Reading a nanobody interface on a DUF1934 domain, one trial at a time

The surface covered here is mostly β-strand, with a few loops at its edges. Tryptophans, methionines and valines give it broad greasy patches, and glutamates run between and beside them, with an arginine or two close by. A binder therefore meets two kinds of ground: places to bury hydrophobic side chains, and places where charge and hydrogen bonding matter.

The target is a DUF1934 domain-containing protein from Alicyclobacillus, and the binder is a nanobody. Every structure and every outcome below comes from a prediction model's view of the interface; nothing was measured in a lab.

Target sequence: MHTNSGSGNQSMSPDKRTCVLTWVRRTDALQQPETEQISDVVWQQKAGAHYLSYEEPVSDAAGTVRTTLRLEADAITWIRHGVINWTHTFRAGEHHTSHMAMGPQSVSISTTTTSLHVDVGPNGGHATLVYAMQMAGEESDVALELTFEA
Starting nanobody: QVQLVESGGGSVQAGGSLRLSCAASGNVGSLFSMGWFRQGPGKEREGVASIYLAFDAAYYTDSVKGRFTISQDNAKNTIYLQMNSLKPEDTAMYFCAGSSNPLRLGMGPSNYAYWGRGTQVTVSS

In silico complex, binder last:
């Protein structure tokens, strides 16, 4: 949404803008951080939260997953719909367990979040997230930095 | 750390078959997905097939669908790529890749943090 008028759009539909989302991910197992940019992310503010939505192709032929990050002052929630379904919330000091599902199959993912910071301004935002993730009995420590700009 | 070692490459005539293996070692329980990539002469590296390990769910790029099969043997921490009906355009260096990041999906190379050194596949006409 490149012609957005903030006050007008929120009364009939949420404001929508296109932004670029940049990931920087570091773990104790990686020698260098992983950095990635995702273009054409839809940024939308609604009810005190910011939503970043984009499609993730699973493969060229298999279909897609719509992923939405809900950013709140004290939480980040990952939401997936499509071939894979998942909802997982990160909140500082909190242990969270969720189930990622593909058809009838499901796996448990648990996280313990040690720190989380979300700062969103008029033209973009920045979030940091430090957590331990357990999957299939293995634990990994992750630091994730997200930056988005319209 | 995860280490990935490919094997099974070689030369074959068009219409033939090859099977690639990729053995994973180290912190293998942290892996969410694995896949096969290839880079042909004068081409960019492209995804071929991926598998989400916990789901045993396989995905393929269109150009190999119906000809290639990705599979896993959890007891050996190994994935395979069975390549049938090989064509000269399948000639490439084939790389095994792995990801421990369930927050990213797809067969883009940036989704994968761990890479093998590759094994050459050459298909002659």

Residues are numbered sequentially along each chain. In the starting model, the binder's CDR2 residue F55 covers target residues M100 to M102 and Q105 to V107. In CDR3, the binder's L103 sits among the target's W23, W78 and W86, while its neighbor R104 forms salt bridges with the target's E36 and E56. This design is the first reference. Each trial changes the current reference, which is replaced only when a trial beats it.

Trial 1 combines L31A in CDR1 with P102I, L103Q and L105K in CDR3. Predicted binding is weaker, so the reference stays. Q103 still touches the target's W23 and W78 but loses W86. K105 gains salt bridges with the target's E36 and E56, yet gives up L105's contacts with V65, R80 and I84. I102 keeps its backbone bond to R80, and A31 loses a slight contact with M135. Perhaps the new charge pairs don't repay the lost hydrophobic contact, though the four changes can't be separated.

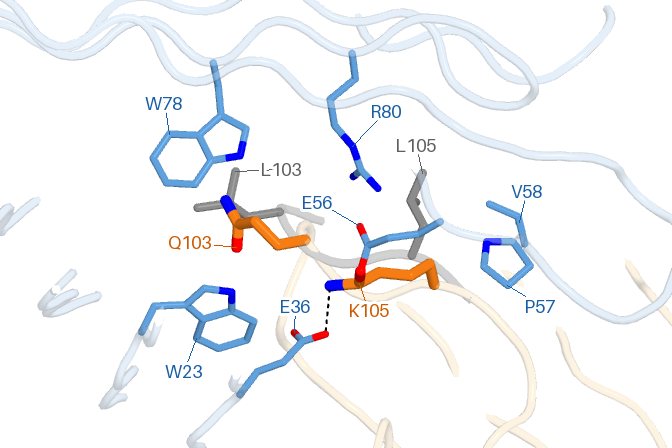
L103Q and L105K beside target residues W23, E36, E56, W78 and R80, with the old side chains gray, the new ones orange and the target blue. Throughout, dashed lines are the polar contacts of just the one model drawn; some don't hold up in repeat predictions, and the text doesn't count them.

Trial 2 pairs N27Y in CDR1 with N101Y in CDR3. Computed binding goes down, and the reference is kept. This happens despite added contacts: Y27 reaches the target's D28 and A29 and bonds to the backbone of E139, while Y101 adds W23 to the R25 contact that N101 already had. Elsewhere, the binder's Y59 loses V58. The contacts don't explain the drop.

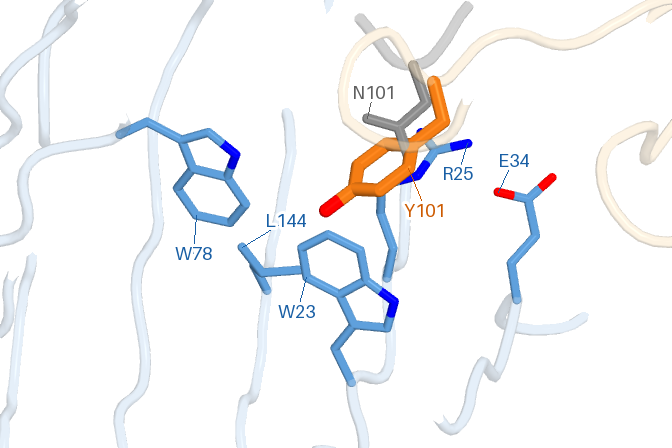
N101Y near target residues W23, R25, E34, W78 and L144.

Trial 3 makes four CDR3 changes: L103D, R104S, L105V and N111S. Predicted binding is far weaker, and the reference stands. D103 keeps W78 and the backbone bond to R80 but loses the target's W23 and W86. S104 keeps only a hydrogen bond to E36, where R104 had salt bridges to E36 and E56. V105 touches E56 alone. A likely reason is the loss of so much hydrophobic and charged contact at once, but no single change can be blamed.

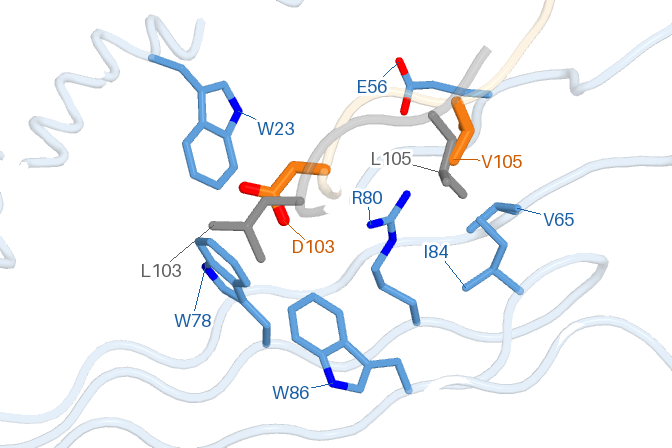
L103D and L105V among target residues W23, E56, V65, W78, R80, I84 and W86.

Trial 4 joins N27H in CDR1 to M107R in CDR3. Predicted binding is stronger, and this design becomes the new reference. N27 had only grazed the target's E138; H27 rests against it and hydrogen-bonds to it. M107 had lightly touched P57 and V58, whereas R107's side chain bonds to the backbone of both. The polar side chains may suit this edge better, but the trial doesn't show which change matters.

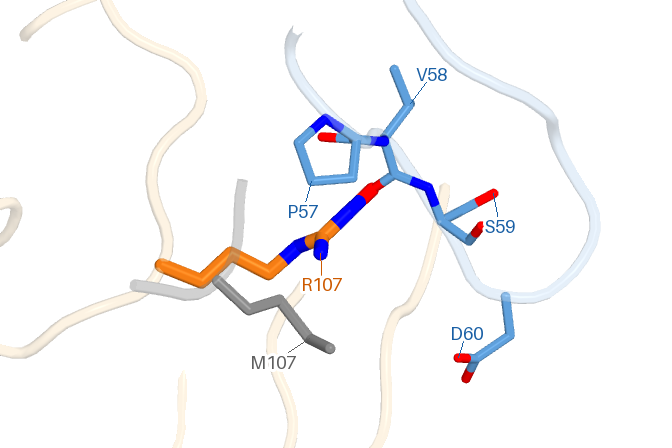
M107R beside target residues P57, V58, S59 and D60.

Trial 5 carries G29S in CDR1, A58T in CDR2, and L103F and R107M in CDR3. Computed binding is about level, so the reference stays. F103 keeps all of L103's contacts, with the target's W23, W78, W86 and R80. S29 gains a bond to the backbone of E138, T58 loses a backbone pairing with D60, and M107 trades the bonds to P57 and V58 for contacts with S59 and D60. Gains and losses may simply cancel.

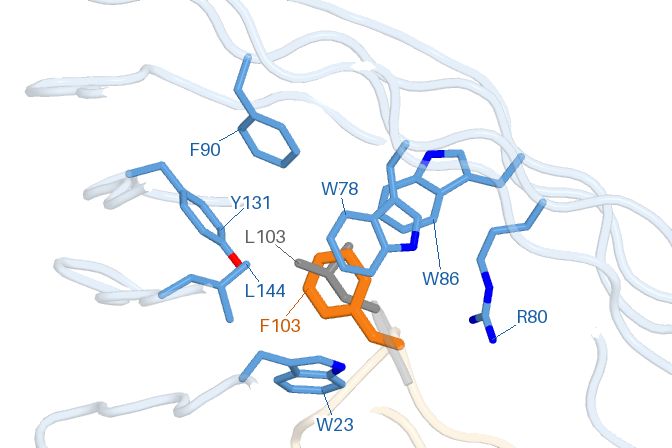
L103F among target residues W23, W78, R80, W86, F90, Y131 and L144.

Trial 6 tests A58T in CDR2 alone. Predicted binding hardly moves, and the reference is unchanged. Position 58 meets the target through its backbone, which pairs with the backbone of D60 before and after. That fits the result: the side chain makes no listed contact of its own.

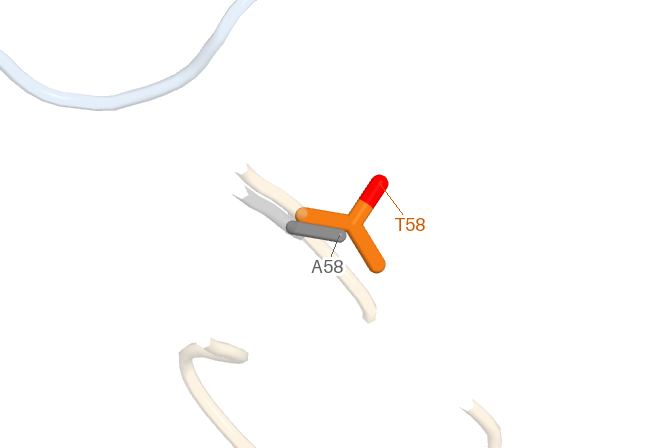
A58T, with no target residue close enough to be drawn.

Trial 7 puts F55L in CDR2 together with Y114H at the end of CDR3. Predicted binding is weaker, and the reference remains. F55 covers a run of target residues: I84, M100, A101, M102, Q105, S106 and V107. L55 keeps only I84 and M102. H114 makes just a slight contact with A29, which Y114 had rested on. The smaller, non-aromatic leucine probably covers less of the patch, although Y114H may share the cost.

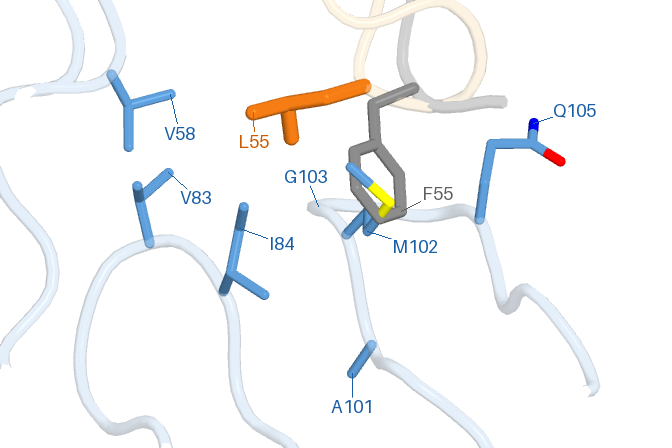
F55L over target residues V58, V83, I84, A101, M102, G103 and Q105.

Trial 8 makes one change, A54R in CDR2. Computed binding goes up, and the design with R54 is the new reference. Both A54 and R54 lie against the target's V107, so the direct contact is much the same. Other parts of the interface shift: the binder's S99 gains a hydrogen bond to E34, while L105 loses V65 and I84. The gain belongs to A54R, but the contacts don't say why.

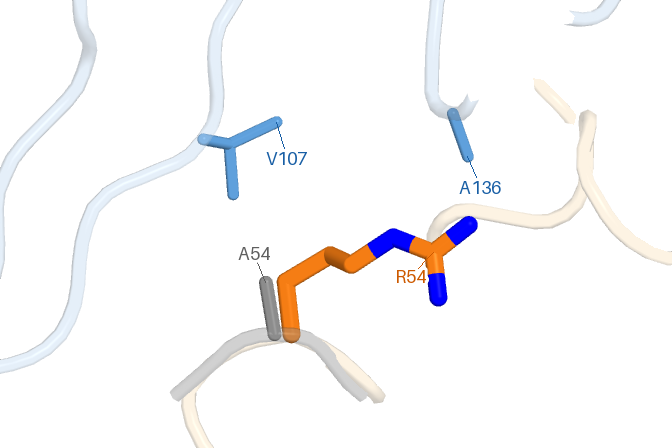
A54R near target residues V107 and A136.

Trial 9 brings together A58S in CDR2 and S100T, L103F and R107F in CDR3. Predicted binding is weaker, so the reference is kept. S58 loses the backbone pairing with the target's D60. T100 keeps its backbone bond to R25 but not the side-chain one. F103 holds W78, W86, F90 and R80, losing only a backbone bond to W78, and F107 moves from P57 to V58 and S59. The lost hydrogen bonds may contribute, but the four changes aren't separated.

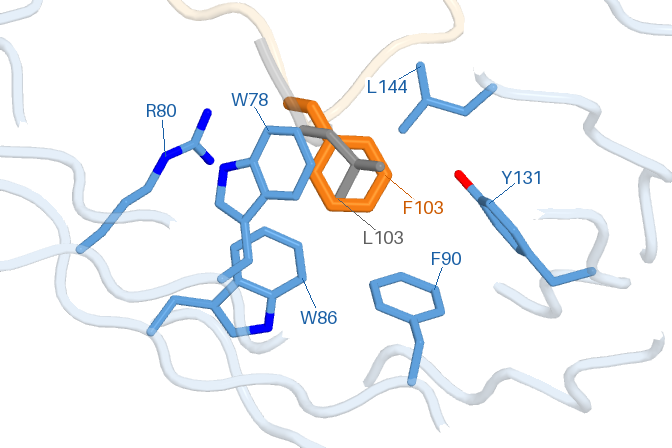
L103F among target residues W78, R80, W86, F90, Y131 and L144.

Trial 10 changes two CDR1 residues, H27N and G29S. Predicted binding is about the same, and the reference stays. H27 had bonded to the target's E138; N27's side chain bonds to the backbone of E138 instead. S29 rests on A136 and pairs backbone to backbone with G137, replacing G29's backbone bond to E138. One set of polar contacts seems to stand in for another.

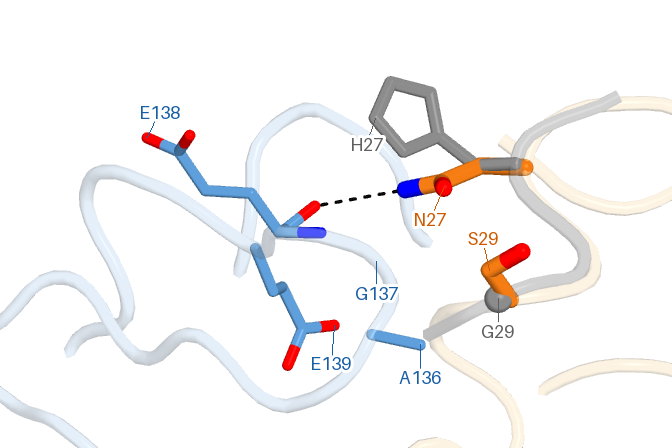
H27N and G29S beside target residues A136, G137, E138 and E139.

Trial 11 combines G29S in CDR1 with A58T in CDR2. Computed binding again stays level, and the reference doesn't change. S29 keeps the backbone bond to the target's E138 and adds contact with it, while T58 keeps its backbone pairing with D60. Both positions hold on largely through the backbone, which may be why small side chains are interchangeable here.

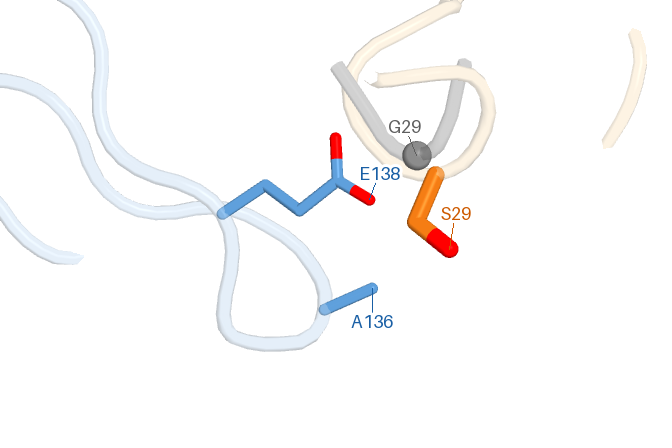
G29S next to target residues A136 and E138.

Trial 12 applies Y52G in CDR2 with R104L, N111D and Y112L in CDR3. Predicted binding is far weaker, and the reference stands. The model can't place this binder reliably, so there are no new contacts to interpret. In the reference, Y52 covers the target's V58, R104 pairs with E36 and E56, and N111 bonds to E36 and the backbone of T35. Removing a large aromatic and a positive charge together could plausibly undo the fit, but the trial can't assign the loss.

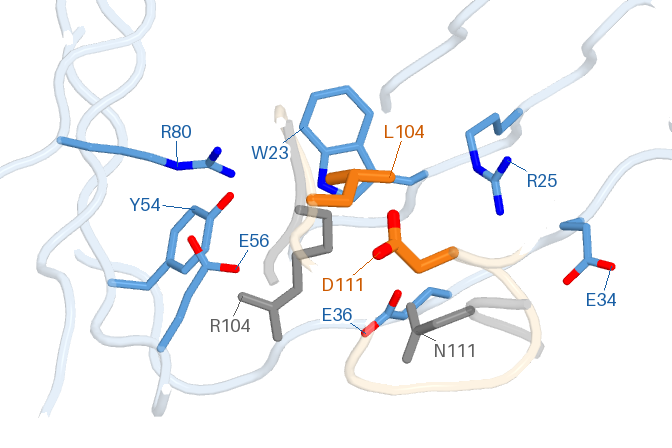
R104L and N111D near target residues W23, R25, E34, E36, Y54, E56 and R80.

Trial 13 joins A57S in CDR2 to P102V, L103E and R107Y in CDR3. Predicted binding is roughly unchanged, and the reference stays. E103 gives up the target's W86 and F90 but gains W23, a salt bridge with R25 and a hydrogen bond to Y131. V102 keeps the backbone bond to R80 and touches more hydrophobic residues, S57 adds a bond to S59, and Y107 bonds to the backbone of V58. The new charge pair may offset the lost greasy contact.

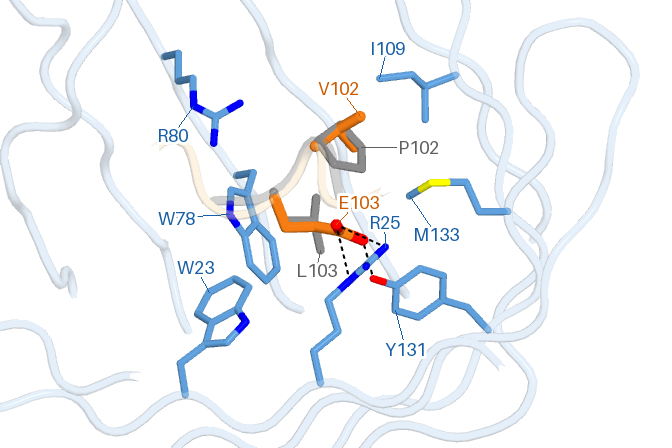
P102V and L103E among target residues W23, R25, W78, R80, I109, Y131 and M133.

Trial 14 combines H27N and G29S in CDR1 with S100T and R104S in CDR3. Computed binding goes up, and this becomes the new reference. N27 and S29 make the same contacts as in trial 10, where that pair alone changed little. T100's side chain bonds to the target's R25 and E139. S104 gives up both salt bridges, keeping contact with W23 and a hydrogen bond to E36. The gain therefore seems to need S100T, R104S or both, but they aren't tested apart.

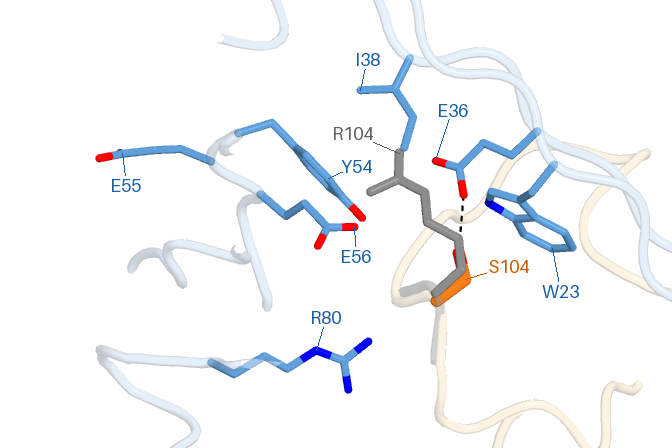
R104S beside target residues W23, E36, I38, Y54, E55, E56 and R80.

Trial 15 makes two neighboring CDR3 changes, L103G and S104K. Predicted binding is far weaker, and the reference is kept. G103 retains a backbone bond to the target's R80 but loses W78, W86, F90 and M133. K104 touches E36 without a listed salt bridge, and the whole binder shifts on the target. Glycine has no side chain to fill the greasy pocket, a likely part of the loss, though S104K could also contribute.

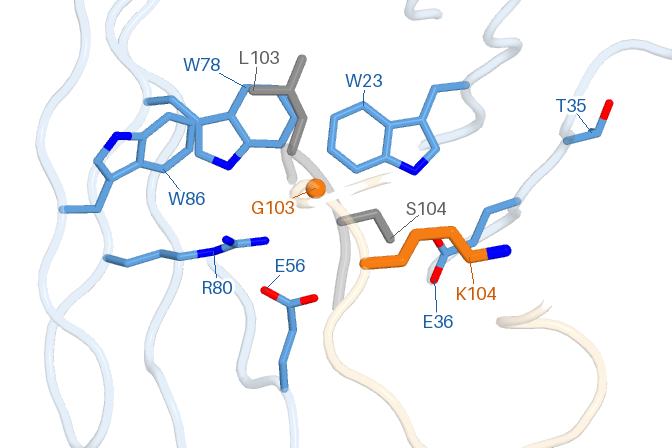
L103G and S104K near target residues W23, T35, E36, E56, W78, R80 and W86.

The best design overall is the one from trial 14, with predicted binding far stronger than the start. It differs from the start by G29S, A54R, S100T, R104S and M107R; position 27 is back to its original asparagine.

Final nanobody: QVQLVESGGGSVQAGGSLRLSCAASGNVSSLFSMGWFRQGPGKEREGVASIYLRFDAAYYTDSVKGRFTISQDNAKNTIYLQMNSLKPEDTAMYFCAGSTNPLSLGRGPSNYAYWGRGTQVTVSS

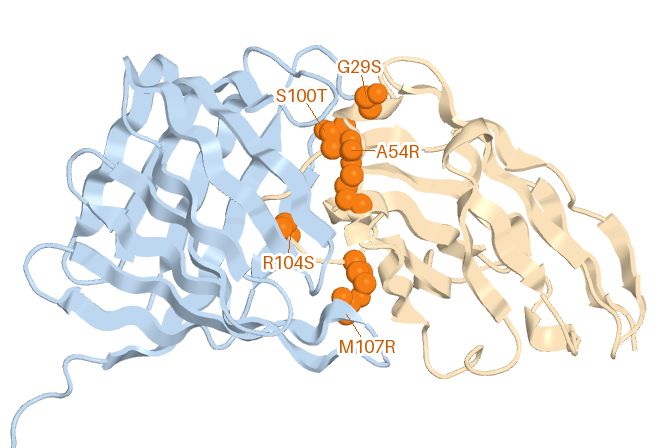
The whole final complex, with the target pale blue, the binder pale orange and the side chains that differ from the start shown as orange spheres.

What does this target want from a binder? The predictions favor a hydrophobic core in CDR3. At 103, leucine among the target's W78, W86, F90 and M133 is the safest choice. Phenylalanine and glutamate each held level in one mixed trial, but aspartate and glycine appeared only in designs that fell far. Leucine also looks best at 105, since lysine and valine came only with losses.

In CDR2, a large aromatic at 55 suits the M100 to V107 patch, and leucine there came with weaker predicted binding. Arginine at 54 has the clearest support, because it was tested alone. Y52, over the target's V58, is best left in place, although its one replacement came with three other changes.

Around the glutamates, small polar groups can serve. Serine at 104 belongs to the best design, but it also appeared in a much weaker one, so its value depends on its surroundings; lysine and leucine there came only with large losses. Threonine at 100 likewise appears in both a gain and a loss. Arginine at 107 arrived with a gain, yet methionine and tyrosine held level in mixed trials, so it looks helpful rather than essential.

Positions 29 and 58 are forgiving: serine at 29 and threonine at 58 changed little. Above all, the predictions advise against trading buried hydrophobic contact for charge unless the new charge finds a partner, and even then the exchange may not pay.